# Nanobody variants against a bacterial DUF4440 domain-containing protein

Target, a DUF4440 domain-containing protein: MKPAASPEDLHKLFVEALNLGDVDALVALYAFDGFLMARSGPARGIRAIRKALSEYVAMKPTIQLTTRRVVQAGDTALLLADWRFHGTTSDGGNVSTSGTSIEVARRQPDGSWCYLIDLPNGLD

Starting nanobody, numbered sequentially along the chain: EVQLQESGGGLVQAGGSLRLSCAASGRTSSLAAMGWFRQAPGKEREFVAEIILRSGNAYYADSVKGRFTISRDNAKNTVYLQMNSLKPEDTAVYYCAAPRKILAPFKYWGQGTQVTVSS

The predicted pose of the binder on its target:
């Protein structure tokens, strides 16, 4: 997985990694001290974030995502996106849903970007 | 507003079975899914199962696949968790939960019902 050269690259890399089911690539997009609001509640740090992302990957997902806004202030950026998710239930049924995500990204010392805060369902 | 009420918890012998129920009340027409979590003493709350109310399709945690079955009765706004082949590690408080929409974070929570599996 290539590092994110800009805040909006995080969305592209996330879509690519999720659609490939690549949990290691997904986790690599998050800061070591990152936060993900998972379905079951807050996931803080890489171990909890990996667990939450693995649950999404288990659904054999496909996501389409449109970046709606990026607001950068120095080494911090706010990102908003609309997304549509398709997955498979345990019994082989199809499920689809959509939402709006809100993320805070942080520029790392090497110049690449990572998610510091990820709210996949925004204010929901 | 949606309210969730669990029932059916209790003490059961390892290898036994138990059926939990969760009745939804209030603005239930907006519910698309309902599910179950559990929390053992000293552990984090973990996902158990979820059912899509319209289709009946379900998701299960790996630890309960093949042993637990979630089902629904939409006429009664109720979901069930049939727990078979129970093990001592299934001992937990079981919570009914529902998201505001499919695959969103779980927003509505019941008070929980205790399940104890003795060896």
């Amino acid at each position: 997985m290539k590092p994110a050269a800009s805040p909006e690259d995080l969305h592209k890399l996330f879509v690519e990694a999720l659609n490939l089911g690549d949990v290691d690539a997904l986790v690599a997009l998050y800061a070591f001290d990152g936060f993900l609001m998972a379905r079951s509640g807050p996931a803080r740090g890489i171990r909890a974030i990996r667990k939450a992302l693995s649950e999404y990957v288990a659904m054999k997902p496909t996501i389409q995502l449109t970046t709606r806004r990026v607001v950068q202030a120095g080494d911090t950026a706010l990102l908003l996106a609309d997304w549509r998710f398709h997955g498979t239930t345990s019994d082989g049924g199809n499920v689809s849903t959509s939402g709006t995500s809100i993320e805070v990204a942080r520029r790392q010392p090497d110049g690449s970007w990572c998610y510091l805060i990820d709210l996949p369902n925004g204010l929901d | 507003e949606v309210q969730l009420q669990e029932s059916g918890g209790g003490l059961v012998q390892a290898g036994g079975s138990l059926r939990l129920s969760c009745a939804a009340s209030g603005r239930t027409s907006s519910l698309a899914a309902m599910g179950w979590f559990r929390q053992a003493p000293g552990k984090e709350r973990e996902f158990v199962a979820e059912i899509i109310l319209r289709s009946g399709n379900a998701y299960y945690a790996d630890s309960v696949k093949g042993r637990f079955t979630i089902s629904r009765d939409n006429a009664k706004n109720t979901v069930y968790l049939q727990m078979n082949s129970l093990k001592p590690e299934d001992t937990a408080v079981y919570y009914c939960a529902a998201p505001r929409k499919i695959l969103a974070p779980f927003k509505y929570w019941g008070q929980g019902t205790q399940v104890t599996v003795s060896s």

All structures and binding changes described here are computed predictions, not laboratory measurements.

## Trial 1: P99->Q and P105->D

With P99->Q and P105->D, interaction with the target is predicted to be strongly disfavoured. In the starting binder's CDR3, P99 only grazes target R39, while P105 rests against target R39 and N121. The variant yields no reliable complex. Losing two prolines may loosen the loop, but the effects cannot be separated.

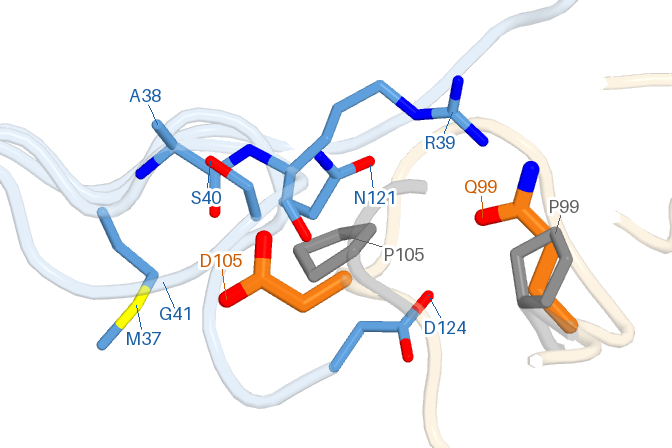
P99->Q and P105->D overlaid on the earlier pose near target R39 and N121, with old side chains gray, new ones orange and target residues blue. The close-ups each come from a single predicted structure, whose polar contacts are dashed; the text follows the consensus of the predictions, so the two can differ.

## Trial 2: A58->K and P105->Y

Per the model, A58->K with P105->Y probably enhances recognition of the target. In CDR2, K58 keeps the backbone hydrogen bonds to target S90 and D91 and adds a salt bridge to D91. The larger Y105 gives up target R39 but lies against M37, A38, N121 and D124, hydrogen bonding to the N121 backbone. Either change could contribute, and both enter the parent sequence.

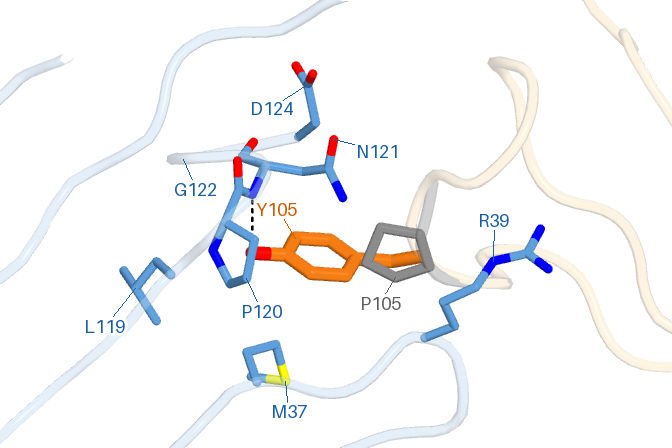
P105->Y with target M37, N121 and D124.

## Trial 3: Y59->M

The Y59->M variant is predicted to bind better. In the parent, binder Y59 packs against target M59; the new methionine contacts both that residue and target T89. Binder K58 and Y105 also gain hydrogen bonds to the backbone of target D91 and G122, respectively. A flexible nonpolar chain may fit here more easily than a rigid ring. The change is carried forward.

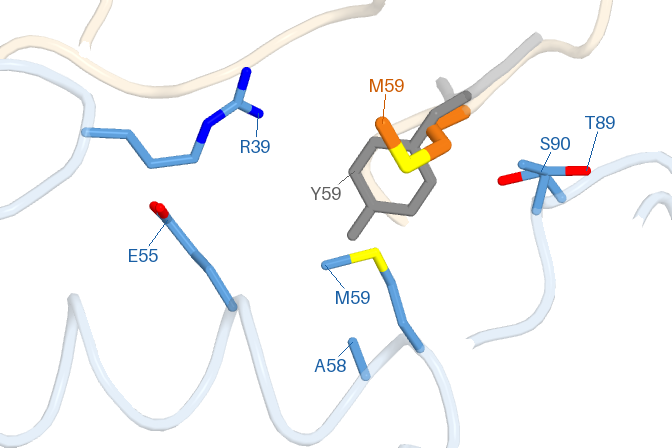
Y59->M with target M59, T89 and S90.

## Trial 4: N57->F and L103->F

N57->F with L103->F is expected to lower affinity. Binder F57 keeps target T89 and reaches G93, but cannot make asparagine's hydrogen bond to the N94 backbone. F103 retains leucine's contacts with target R39, M59, F85, V95 and T97, while binder Y105 loses N121 and G122. The missing bond or crowding by a ring could be responsible.

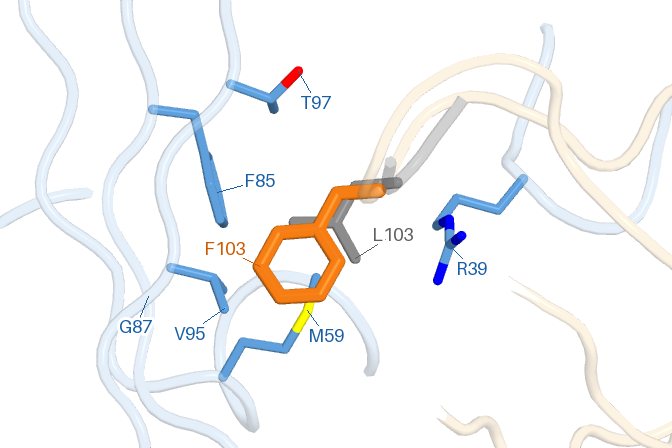
L103->F among target R39, M59, F85, V95 and T97.

## Trial 5: N57->L and L103->I

The prediction places N57->L with L103->I below the parent sequence. Binder L57 likewise trades the bond to target N94 for contact with G93. I103 keeps the largely hydrophobic patch but no longer packs against target R39. Binder K58 loses one bond to target D91, and Y105 loses N121. Neither change is isolated.

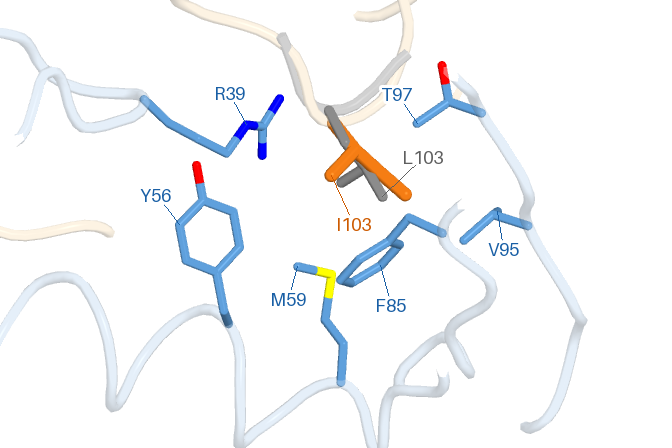
L103->I among target R39, M59, F85, V95 and T97.

## Trial 6: I102->L

For I102->L, predicted affinity is similar to that of the parent sequence, which is retained. This CDR3 side chain shifts from target T97 to V95, while its backbone still hydrogen bonds to T97. Either aliphatic shape seems to suit this strand. Binder Y105 loses target N121 without evident cost, perhaps offset by binder K101 bonding to it.

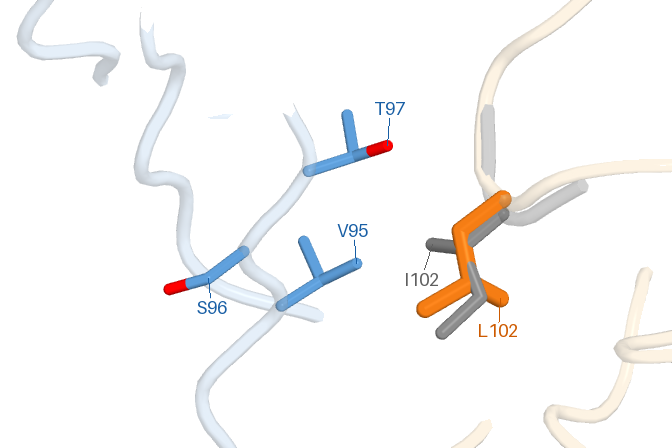
I102->L beside target V95, S96 and T97.

## Trial 7: L103->F and Y105->L

With L103->F and Y105->L, the modelled interaction is disfavoured. Binder F103 stops packing against target R39. L105 touches target M37 and R39 but, being shorter and lacking a hydroxyl, loses tyrosine's contacts with N121, G122 and D124. Binder I102 also loses its packing against target T97. Either change could account for the decline.

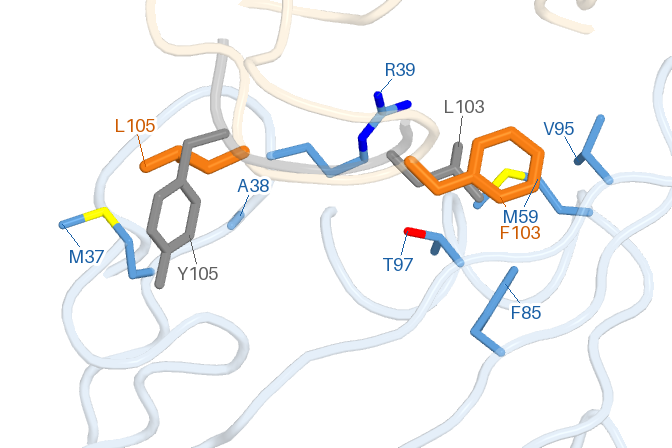
L103->F and Y105->L with target M37, R39, F85 and T97.

## Trial 8: M59->Q and A104->H

Per the model, M59->Q with A104->H probably leaves recognition about the same. Binder Q59 exchanges packing against target M59 for hydrogen bonds to S90. In CDR3, H104 keeps alanine's backbone bond to target R39, contacts N121, and bonds to D124 and the S98 backbone. These polar gains may be offset by lost packing or the cost of shedding water. Neither change is kept.

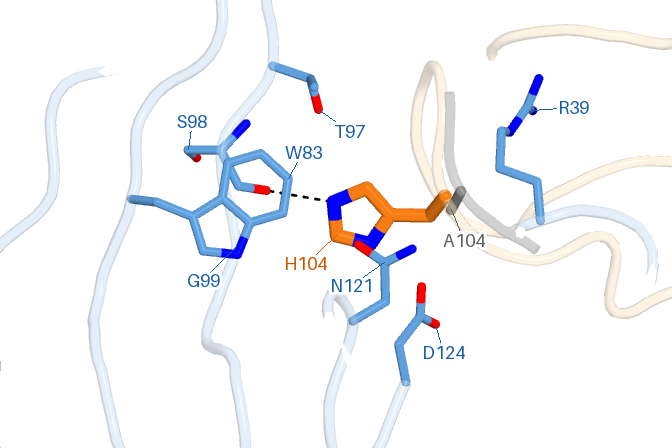
A104->H with target R39, S98, N121 and D124.

## Trial 9: L103->E

The L103->E variant is predicted to bind far worse, and no dependable pose emerges. Binder L103 sits against target M59, F85, V95 and T97, as well as R39. Burying a carboxylate in this mostly nonpolar site is probably too costly, even with an arginine nearby.

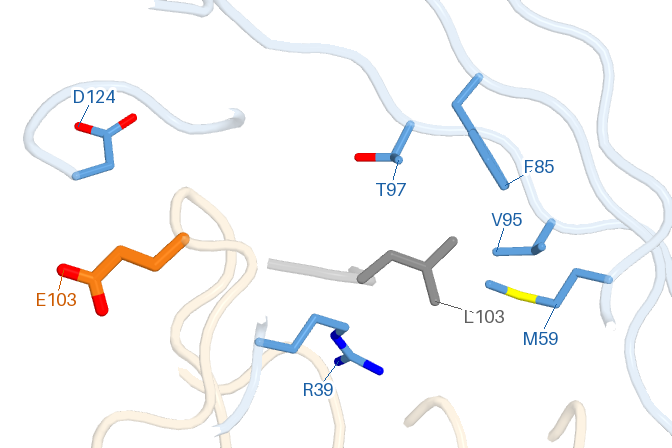
L103->E overlaid on the parent pose among target R39, M59, F85 and V95.

## Trial 10: F106->Y

F106->Y is expected to lower affinity. This CDR3 residue still packs against target R39 and pairs with its backbone, and the new hydroxyl allows another hydrogen bond to it. Binder Y105 loses target N121 and G122 and touches G41, suggesting a shifted loop. The contacts alone do not establish why the variant falls.

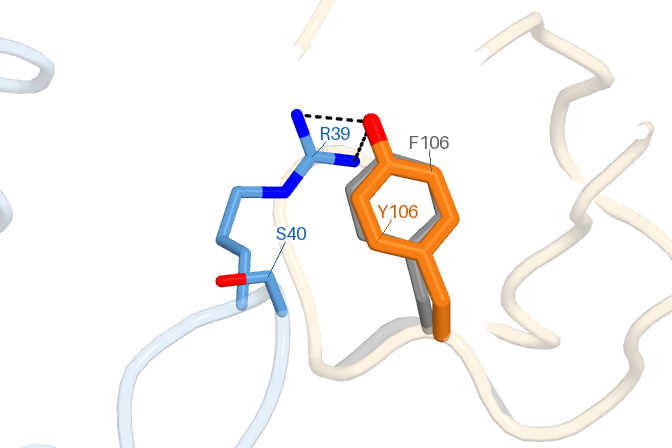
F106->Y beside target R39 and S40.

## Trial 11: G56->D

The prediction places G56->D level with the parent sequence, which stands. Both glycine and aspartate at this CDR2 position make only marginal contact with target D91, so the added charge is probably too peripheral to matter.

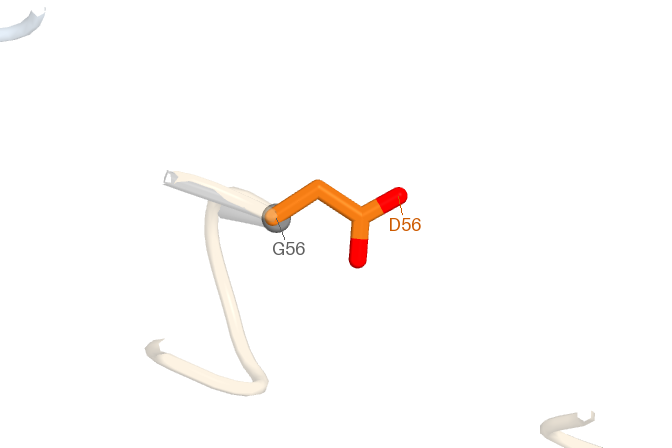
G56->D, with no target residue close enough to be drawn.

## Trial 12: A104->D

For A104->D, predicted affinity is similar, and the change is not kept. Binder D104 retains the backbone bond to target R39 and adds packing and a hydrogen bond to N121. However, binder Y105 loses target N121 and G122, and the new carboxylate lies near target D124. Gains and penalties may cancel.

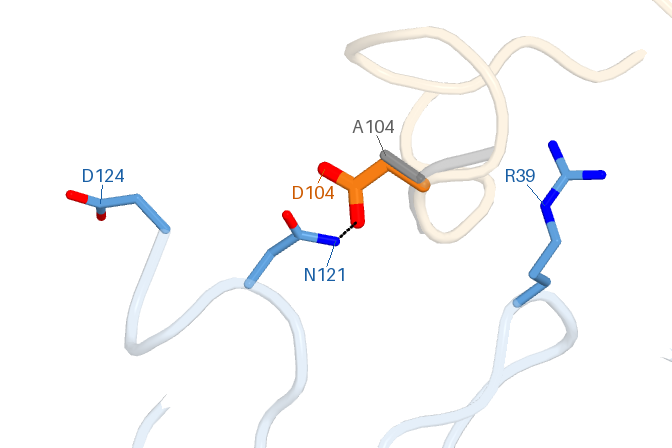
A104->D with target R39, N121 and D124.

## Trial 13: G56->R

With G56->R, the modelled interaction is essentially unaffected, leaving the parent sequence in place. Like glycine, arginine hardly reaches target D91 and forms no salt bridge. Indifference to either charge suggests that this binder position contributes little.

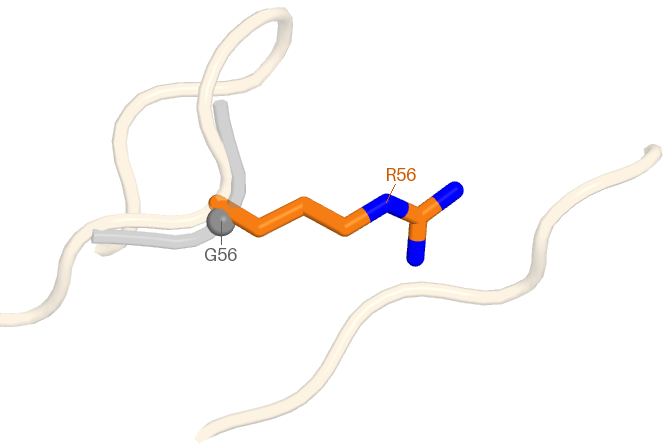
G56->R, with no target residue close enough to be drawn.

## Trial 14: L103->D

Per the model, L103->D probably impairs recognition severely, and the binder cannot be placed with confidence. Aspartate is close to leucine in shape, so charge is the likelier problem against target M59, F85 and V95, as with glutamate.

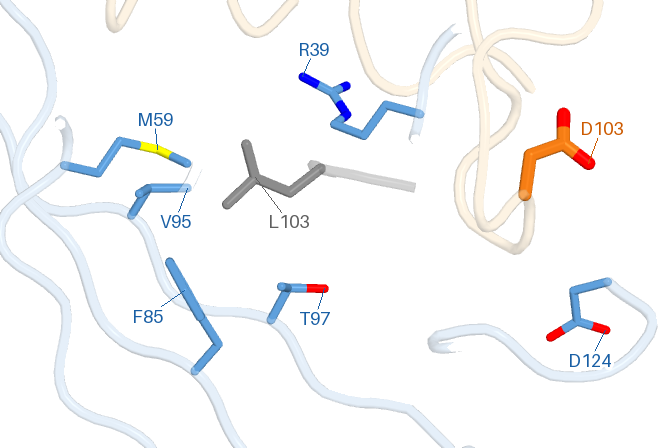
L103->D overlaid on the parent pose among target R39, M59, F85 and V95.

## Trial 15: K58->A

The K58->A variant is predicted to bind about equally, and K58 stays. Alanine still bonds through its backbone to target S90 and D91, though one bond to D91 disappears. Binder Y105 again loses target N121 and G122, while K101 gains N121. The lysine side chain appears dispensable, pointing to P105->Y as the main source of the gain in trial 2.

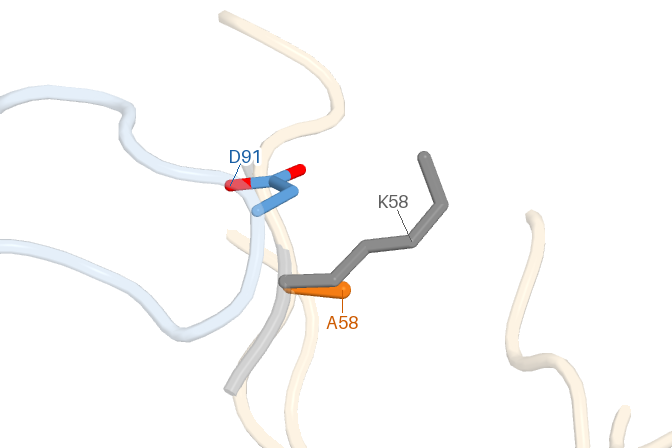
K58->A beside target D91.

## Trial 16: A104->N

A104->N is expected to raise affinity. Binder N104 keeps the backbone bond to target R39, packs against N121, and hydrogen bonds to both N121 and D124. Binder K107 gains a bond to the D124 backbone, and Y105 keeps its contacts. A compact, neutral amide can both donate and accept, which may suit this polar corner better than aspartate or histidine. The change joins the parent sequence.

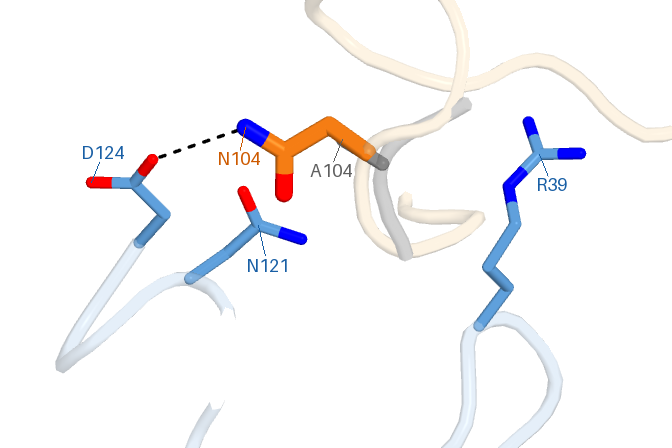
A104->N with target R39, N121 and D124.

## Trial 17: N57->F and L103->V

The prediction places N57->F with L103->V far below the parent sequence, with no trustworthy pose. Phenylalanine cannot replace binder N57's bond to target N94, and valine may be too short to span the patch from target R39 to F85. N57->F gave a smaller drop in trial 4, casting suspicion on valine without isolating it.

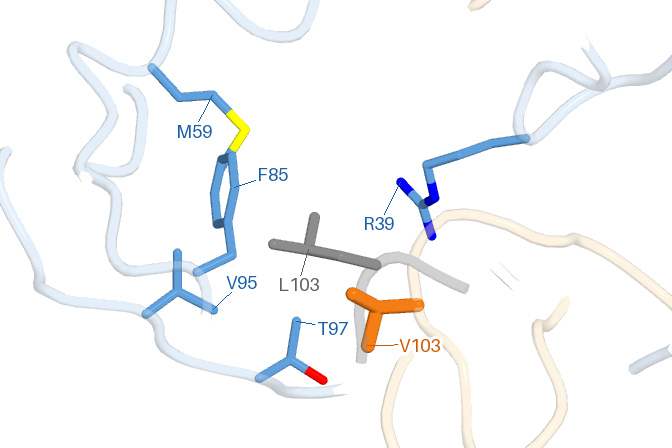
L103->V overlaid on the parent pose among target R39, M59, F85 and V95.

## Final design and target preferences

The best design carries A58->K, Y59->M, A104->N and P105->Y. It has a confidently modelled interface and is predicted to bind far better than the starting nanobody.

Final sequence: EVQLQESGGGLVQAGGSLRLSCAASGRTSSLAAMGWFRQAPGKEREFVAEIILRSGNKMYADSVKGRFTISRDNAKNTVYLQMNSLKPEDTAVYYCAAPRKILNYFKYWGQGTQVTVSS

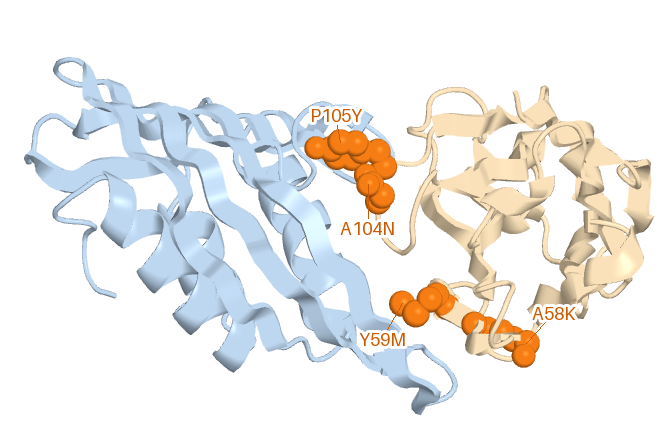
The final complex, with the target pale blue, the binder pale orange and side chains that differ from the start as orange spheres.

The predictions favour a CDR3 anchored by leucine at binder position 103, against target M59, F85, V95 and T97. Target R39 is held by the backbone of binder residues 103, 104 and 106, by the F106 ring and by a salt bridge from E50. Toward target N121, G122 and D124, they favour a neutral amide at binder position 104 and tyrosine at 105. Position 102 accepts isoleucine or leucine.

In CDR2, the predictions favour methionine over tyrosine at 59 and the preservation of backbone bonds from 58 and neighbouring Y60 to the target S90–D91 loop. Charge at binder positions 56 and 58 matters little.

They argue most strongly against an acidic residue at 103, and also against tyrosine at 106 and the combination of P99->Q and P105->D. Other hydrophobic residues at 57 or 103 appear only in paired changes, all predicted to be worse, so N57 and L103 remain the safer choices.